The target is a DUF1870 domain-containing protein from Halomonadaceae.

Target sequence: MNAKELQALRKMLMLDVSEAAEIIGGVSKRSWQYWEAGRSPVPDDVEDKMLGLLTQRQYLMDEIEAKLDKEGDTISVPFYVHHAEFSEANPGKGILPWRISQSVAAELYANNLVNLK

Starting binder: FRDMLNREDLRALLRYYYLKRLVRQYRKTGDPAVGREIVATARIVQGEAASIIAETENPRIRAFFQEVYAEAREFERLAQ

In silico complex, binder last:
Amino acid sequence: MNAKELQALRKMLMLDVSEAAEIIGGVSKRSWQYWEAGRSPVPDDVEDKMLGLLTQRQYLMDEIEAKLDKEGDTISVPFYVHHAEFSEANPGKGILPWRISQSVAAELYANNLVNLK
Amino acid sequence: FRDMLNREDLRALLRYYYLKRLVRQYRKTGDPAVGREIVATARIVQGEAASIIAETENPRIRAFFQEVYAEAREFERLAQ
């Protein structure tokens, strides 16, 4: 995984640099920025964690698309602007599930498959 | 379960989800170009799953990719 691929995936997952650095990298924001700038190589364990998050995202996409196949009309999918709203609706889930939920909802809306609520 | 997967397993799983999305599109549209992409992608998924099945020491991973292999084979047949 190169620097541009790391940044593209972080943005597709809707993660802030600080969130990615802390939760995925276990590093400072500055260290993560060095990876995205191509000033340091992306660690293998960071690449593995990013691929794992992509599979979680695609699993959620698959679940929602399967529900859409059963519905006759456009449905509304929640978009939790704030983590606190997500946490209230999804007890025990942290930042990464929240950001995955935002990423999935945004794609389905962009694909004209759902409305956001 | 996903935390047990290595990099090669994760990449195979990503391609399997892509294949499932193609199949949904094909069932809705019947687009022959999508069908050709399903056949190509399903063959790659079968090869990746077969390699994981042969190499993994984890029976849960083996069982999961056995199902992936079987589904990919059926998707290939669907699109031919």
């Amino acid at each position: 995984m190169n620097a541009k691929e790391l940044q593209a995936l972080r943005k597709m997952l809707m993660l802030d640099v600080s969130e990615a650095a802390e939760i995925i990298g276990g590093v400072s924001k500055r260290s993560w920025q060095y990876w995205e700038a191509g000033r340091s190589p992306v660690p293998d364990d960071v690449e593995d964690k990013m691929l794992g998050l992509l599979t979680q995202r695609q699993y959620l996409m698959d679940e929602i698309e399967a529900k859409l196949d059963k519905e006759g009309d456009t449905i509304s999918v929640p978009f939790y602007v704030h983590h606190a709203e997500f946490s209230e609706a999804n007890p025990g889930k942290g930042i990464l599930p929240w950001r995955i939920s935002q990423s999935v909802a945004a794609e389905l809306y962009a694909n004209n498959l759902v409305n956001l609520k | 379960f996903r935390d047990m997967l290595n990099r090669e397993d994760l990449r195979a799983l990503l391609r399997y989800y892509y294949l499932k999305r193609l199949v949904r599109q094909y069932r809705k549209t019947g687009d022959p170009a999508v069908g050709r992409e399903i056949v190509a992608t399903a063959r790659i998924v079968q090869g990746e799953a077969a390699s994981i099945i042969a190499e993994t020491e984890n029976p849960r991973i083996r069982a999961f990719f056995q199902e992936v292999y079987a589904e990919a084979r059926e998707f290939e047949r669907l699109a031919q």

Every structure and binding outcome here comes from computation, not experiment.

## Design 1: L14D

L14D, in the binder's first helix, makes predicted binding much weaker. The leucine rests against target L54 and T55, and with aspartate there is no reliable model of the complex. Burying a carboxylate on this patch is probably costly.

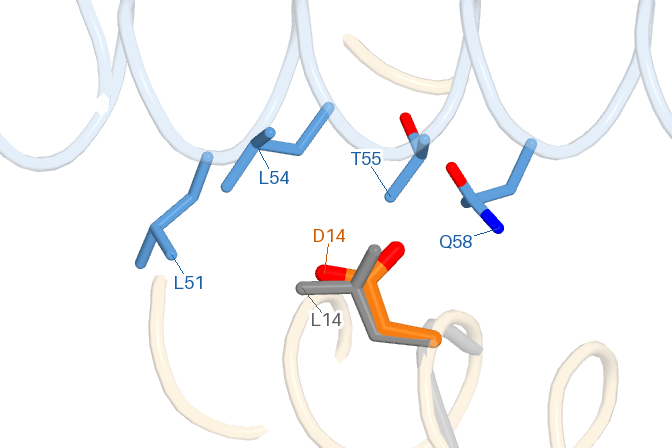
L14D laid onto the earlier pose, with the old side chain gray, the new one orange, and target L51, L54, T55 and Q58 blue. The close-ups each come from a single predicted structure, whose polar contacts are dashed; the discussion ignores those that don't recur across predictions.

## Design 2: Y17T

One helical turn along, Y17T is predicted to be very harmful. The tyrosine lies across target Q58, Y59 and D62, whereas the threonine variant finds no convincing placement. A short, branched side chain presumably cannot cover the same surface.

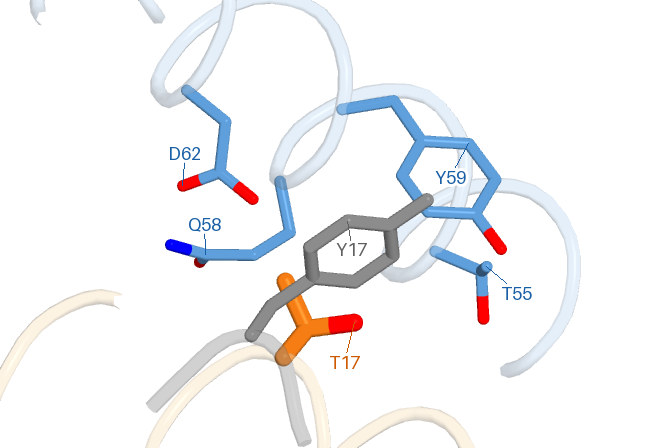
Y17T beside target T55, Q58, Y59 and D62.

## Design 3: R24V

With R24V, farther down the helix, predicted affinity falls sharply. The arginine forms salt bridges with an acidic cluster on the target, D62, E65 and D69. Valine has neither the reach nor the polar groups to engage it, which may be why the docking becomes uncertain.

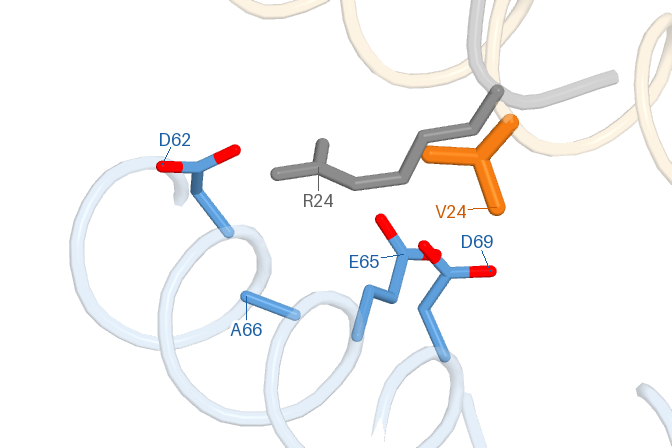
R24V facing target D62, E65, A66 and D69.

## Design 4: R24E

R24E is computed to be strongly unfavorable. A negative charge replaces the partner of target D62, E65 and D69, and no dependable complex emerges. Repulsion likely adds to the loss of the salt bridges.

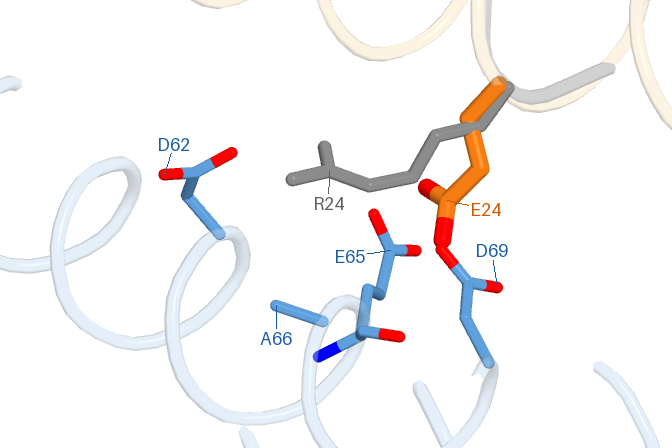
R24E superimposed on the earlier pose, near target D62, E65 and D69.

## Design 5: L14A

The modelled interaction gets far weaker with L14A. Alanine removes most of the side chain that meets target L54 and T55, leaving the binder without a clear placement. No charge is introduced this time, so the leucine's nonpolar bulk itself seems to matter.

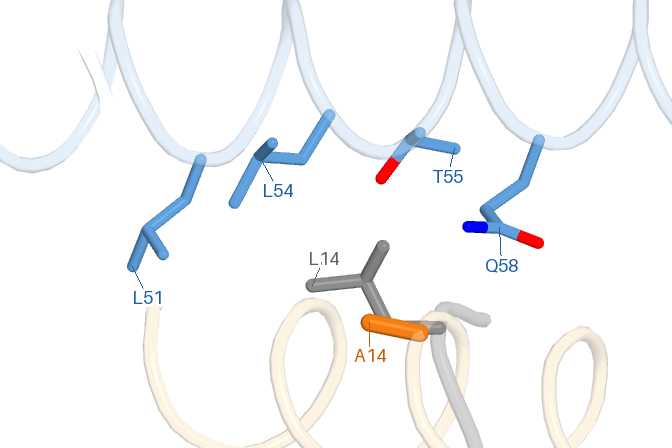
L14A opposite target L51, L54, T55 and Q58.

## Design 6: R2F

R2F, in the binder's N-terminal loop, is predicted to be helpful. Phenylalanine keeps the arginine's contacts with target T55 and Q56 and also reaches Y59. An aromatic ring plausibly suits this uncharged patch better than a charged group does. This design replaces the start as the incumbent.

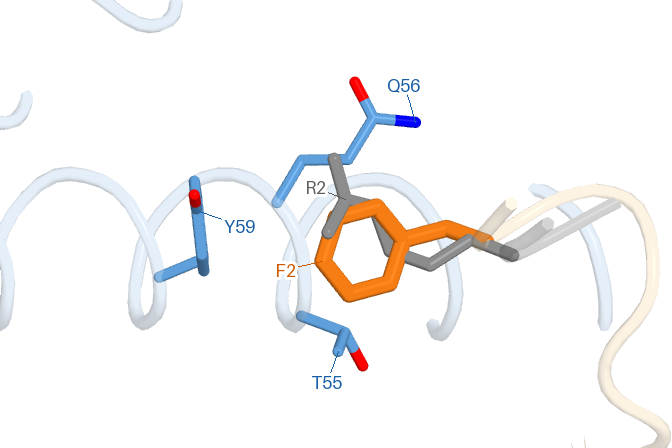
R2F with target T55, Q56 and Y59.

## Design 7: R7A, R11Q, L14F

Combining R7A, R11Q and L14F in the first helix makes predicted affinity fall steeply. In the incumbent, R7 pairs with target D44, E47 and D48, R11 with target E47, and L14 sits against target L54, T55 and Q58. The variant cannot be placed reliably. Lost salt bridges, an ill-fitting ring or both could be responsible.

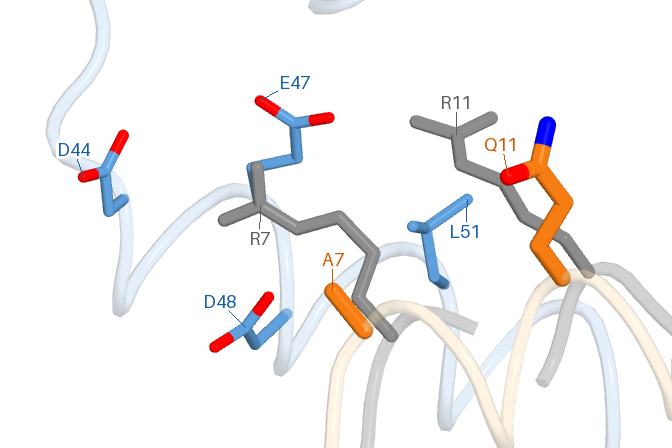
R7A and R11Q near target D44, E47, D48 and L51.

## Design 8: L13Y

Predicted binding is much weaker with the mid-helix change L13Y. Leucine touches only target T55, while tyrosine reaches Y59 as well. Meanwhile binder Y17 loses target Y59 and picks up M61. The new ring may be crowding its neighbor out of a better arrangement, so an added contact need not be a gain.

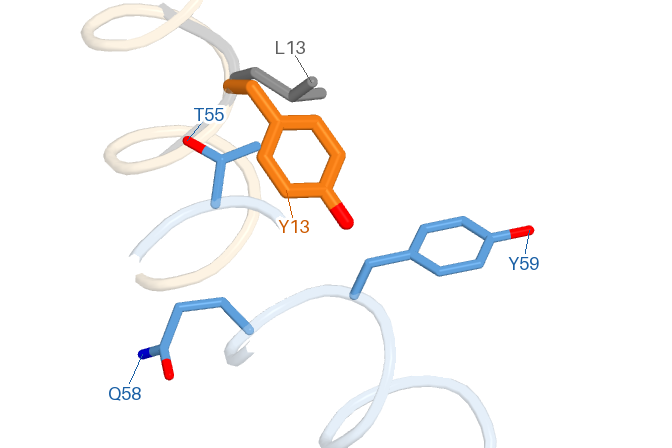
L13Y against target T55, Q58 and Y59.

## Design 9: R21N

R21N, in the same helix, is computed to be unfavorable. Arginine forms salt bridges with target E65 and E107, but asparagine only grazes E65. It is probably too short, as well as uncharged, to serve these carboxylates.

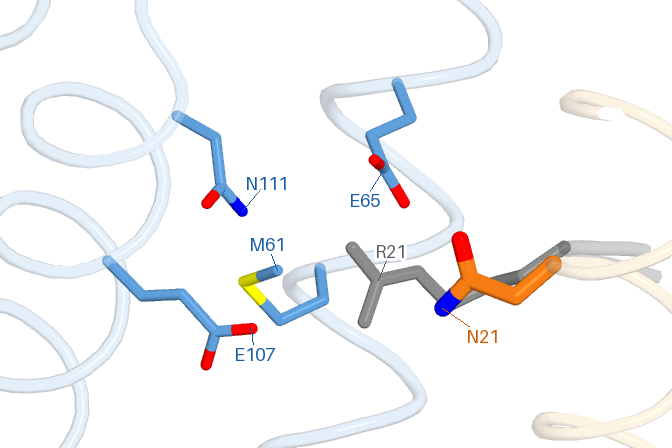
R21N among target M61, E65, E107 and N111.

## Design 10: Y17Q, K20A, R21F

Together, Y17Q, K20A and R21F are predicted to be severely harmful. The helix gives up the ring that covers target Q58, Y59 and D62, the lysine paired with D62, and the arginine paired with E65 and E107. No trustworthy complex results, and the cost cannot be divided among the changes.

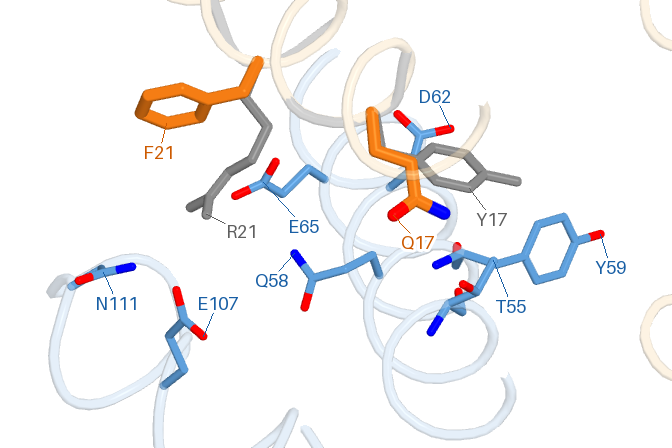
Y17Q and R21F laid onto the earlier pose, with target Q58, Y59, D62, E65 and E107.

## Design 11: R24K

With R24K, the modelled interaction gets much weaker. Lysine keeps the salt bridge to target D69 but loses D62 and E65, and binder R7 also comes away from target L51. Positive charge alone appears insufficient: arginine's broad guanidinium group can span carboxylates in a way that lysine's amine may not.

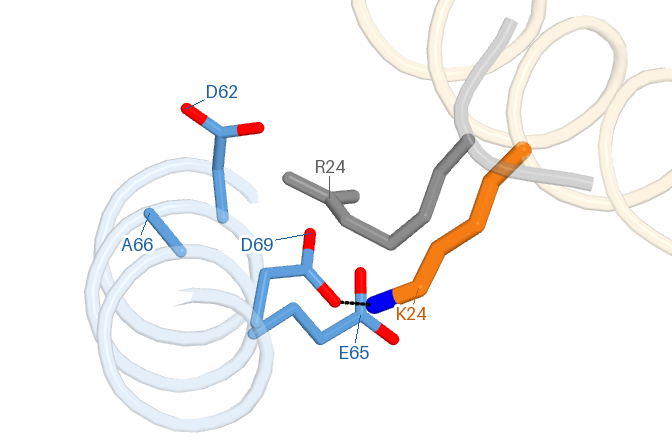
R24K alongside target D62, E65, A66 and D69.

## Design 12: L13A

Predicted affinity rises with L13A. Leucine presses against target T55, whereas alanine hardly reaches it, so the contacts alone do not explain the gain. Taken with L13Y, it suggests that a small side chain lets the helix seat better. The incumbent now carries R2F and L13A.

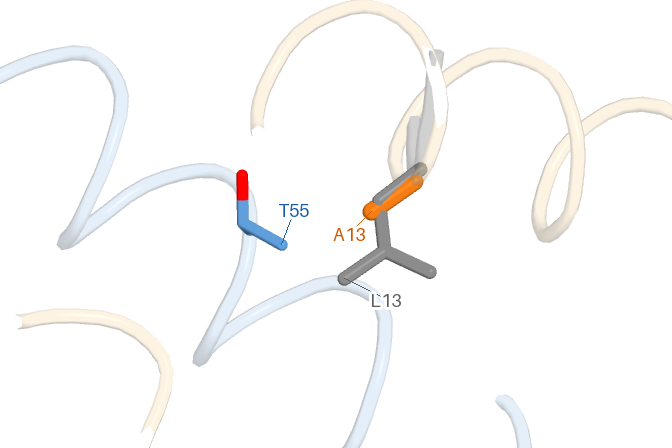
L13A next to target T55.

## Design 13: R7A, L10P, R21Q

R7A, L10P and R21Q are jointly computed to be highly unfavorable. In this incumbent, R7 engages target D44, E47 and D48, L10 covers target L51, G52 and T55, and R21 pairs with target E107. The variant has no well-defined binding mode. Proline may distort the helix, but its effect cannot be separated from the loss of the arginines.

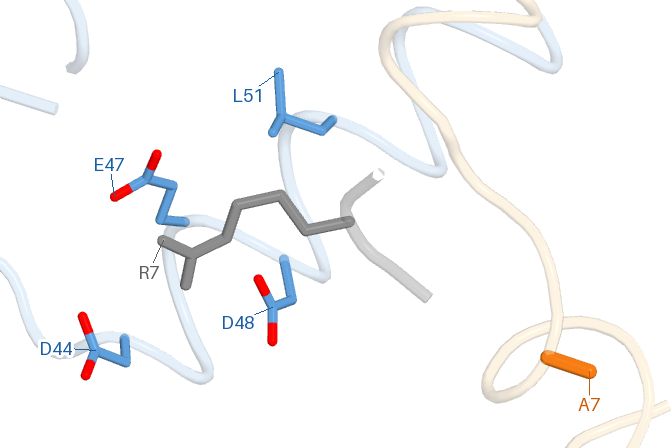
R7A overlaid on the earlier pose, by target D44, E47, D48 and L51.

## Design 14: R24N

R24N makes predicted binding weaker. The salt bridges to target D62, E65 and D69 give way to a hydrogen bond with E65. The penalty is milder than for valine, glutamate or lysine, perhaps because a polar link to E65 survives, although those were compared with different incumbents.

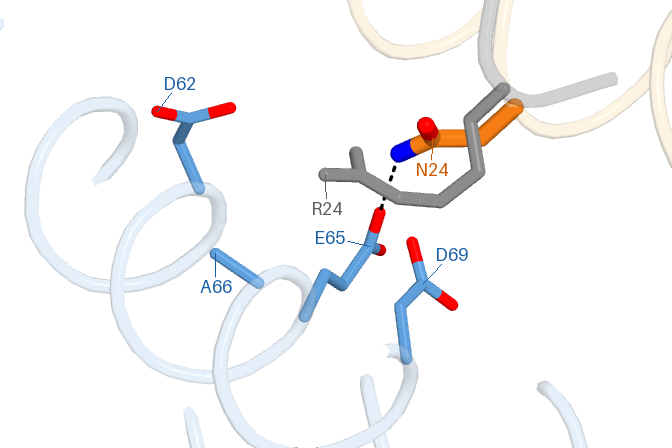
R24N opposite target D62, E65, A66 and D69.

## Design 15: R7K, L10S, Y18D

With R7K, L10S and Y18D, all in the first helix, the modelled interaction gets stronger. Binder K7 keeps the salt bridge to target E47 and makes a backbone hydrogen bond to D48, but lacks the arginine's salt bridges to D44 and D48. Binder S10 retains target L51 while losing G52 and T55. Neither residue at binder position 18 touches the target consistently.

Farther along, binder K28 gains a salt bridge to target D69. The thinner local contacts do not explain the result; a small shift of the helix might, but no single change can take the credit. All three pass into the new incumbent.

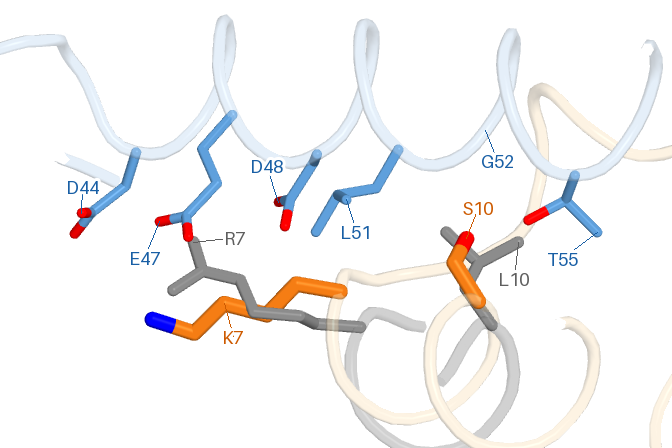
R7K and L10S with target D44, E47, D48, L51, G52 and T55.

## Design 16: F2N, S10M, R11Y

F2N, S10M and R11Y bring a large fall in predicted affinity. In the loop, asparagine keeps only target Q56, losing T55 and Y59. In the helix, methionine meets target L51 as serine does, and tyrosine trades the E47 salt bridge for contact with L51.

Elsewhere, binder K7 and R24 lose their backbone-mediated hydrogen bonds to target D48 and D62, respectively, and binder K28 loses target D69. The whole interface seems to loosen, though the cause is not isolated.

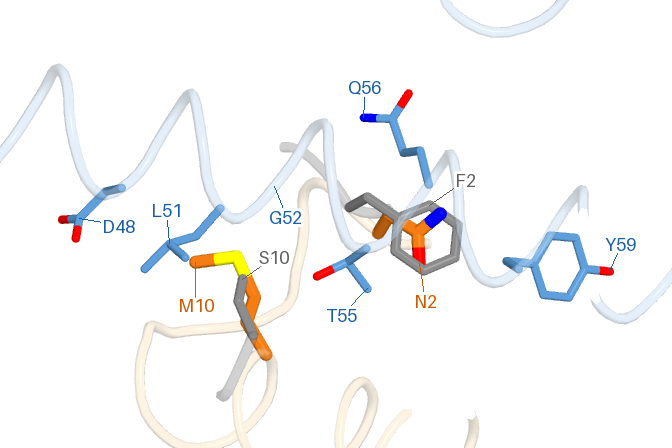
F2N and S10M near target L51, T55, Q56 and Y59.

## Design 17: K7R, R11K, Y17F

The combination of K7R, R11K and Y17F is predicted to be harmful. Binder R7 regains salt bridges to target D44 and D48, but binder K11 loses target E47 and merely brushes L51. Phenylalanine covers target Q58, Y59 and D62 just as tyrosine does. The lost salt bridge is a plausible cause, although either of the other changes could contribute.

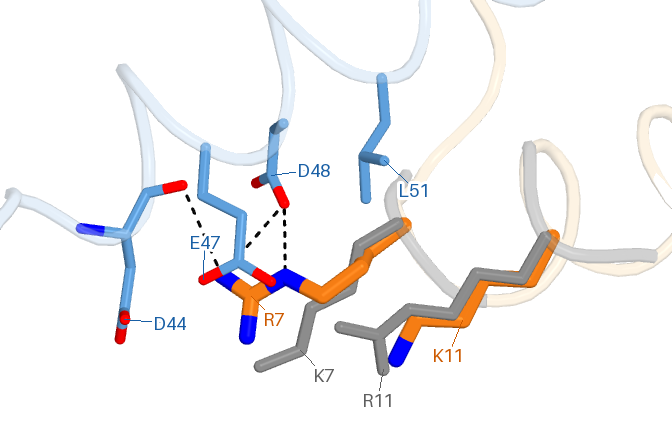
K7R and R11K facing target D44, E47, D48 and L51.

## Design 18: A13L

Predicted binding is far weaker with A13L. Leucine restores fuller contact with target T55, which by itself does not account for a penalty. The result agrees with designs 8 and 12, however: bulk here seems to interfere with how the helix sits.

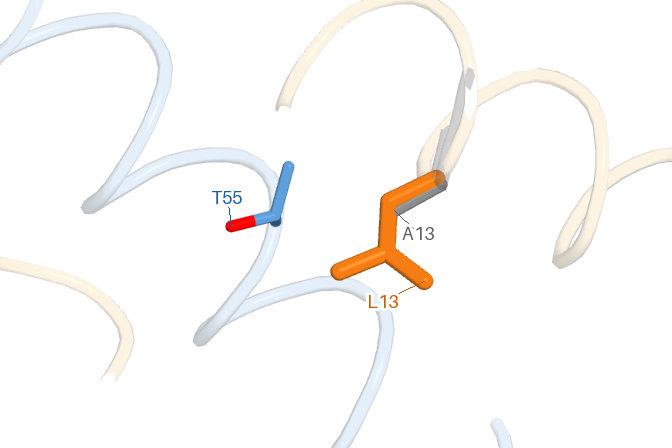
A13L beside target T55.

## The best design and what the target wants

Design 15 is the best overall, with much stronger predicted binding than the start and a confidently modelled interface. It carries R2F, R7K, L10S, L13A and Y18D.

Final binder: FFDMLNKEDSRAALRYYDLKRLVRQYRKTGDPAVGREIVATARIVQGEAASIIAETENPRIRAFFQEVYAEAREFERLAQ

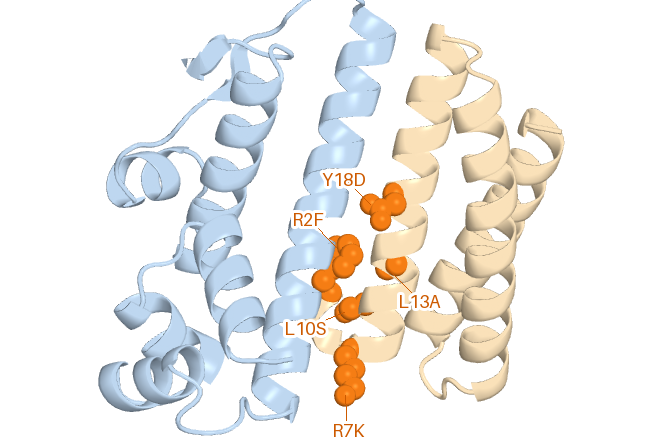
The final complex, with the target pale blue, the binder pale orange and side chains that differ from the start as orange spheres.

The predictions favor a binder helix with a close-fitting, largely nonpolar center and basic residues on either side. In the center they favor leucine at binder position 14, against target L54, T55 and Q58, and tyrosine at 17, across target Q58, Y59 and D62. Binder position 13 does best when small, and phenylalanine at loop position 2 extends the packing over target T55, Q56 and Y59.

Toward one end, the predictions favor arginine specifically at binder position 24, facing target D62, E65 and D69, supported by binder R21, with K20 and K28 adding salt bridges. Toward the other, binder K7 and R11 pair with target E47 and binder S10 meets target L51, though these positions are changed only in combinations.

The models argue against shrinking or charging binder L14, replacing the Y17 ring with a short side chain, adding bulk at position 13, shortening R21, or substituting R24, even with lysine.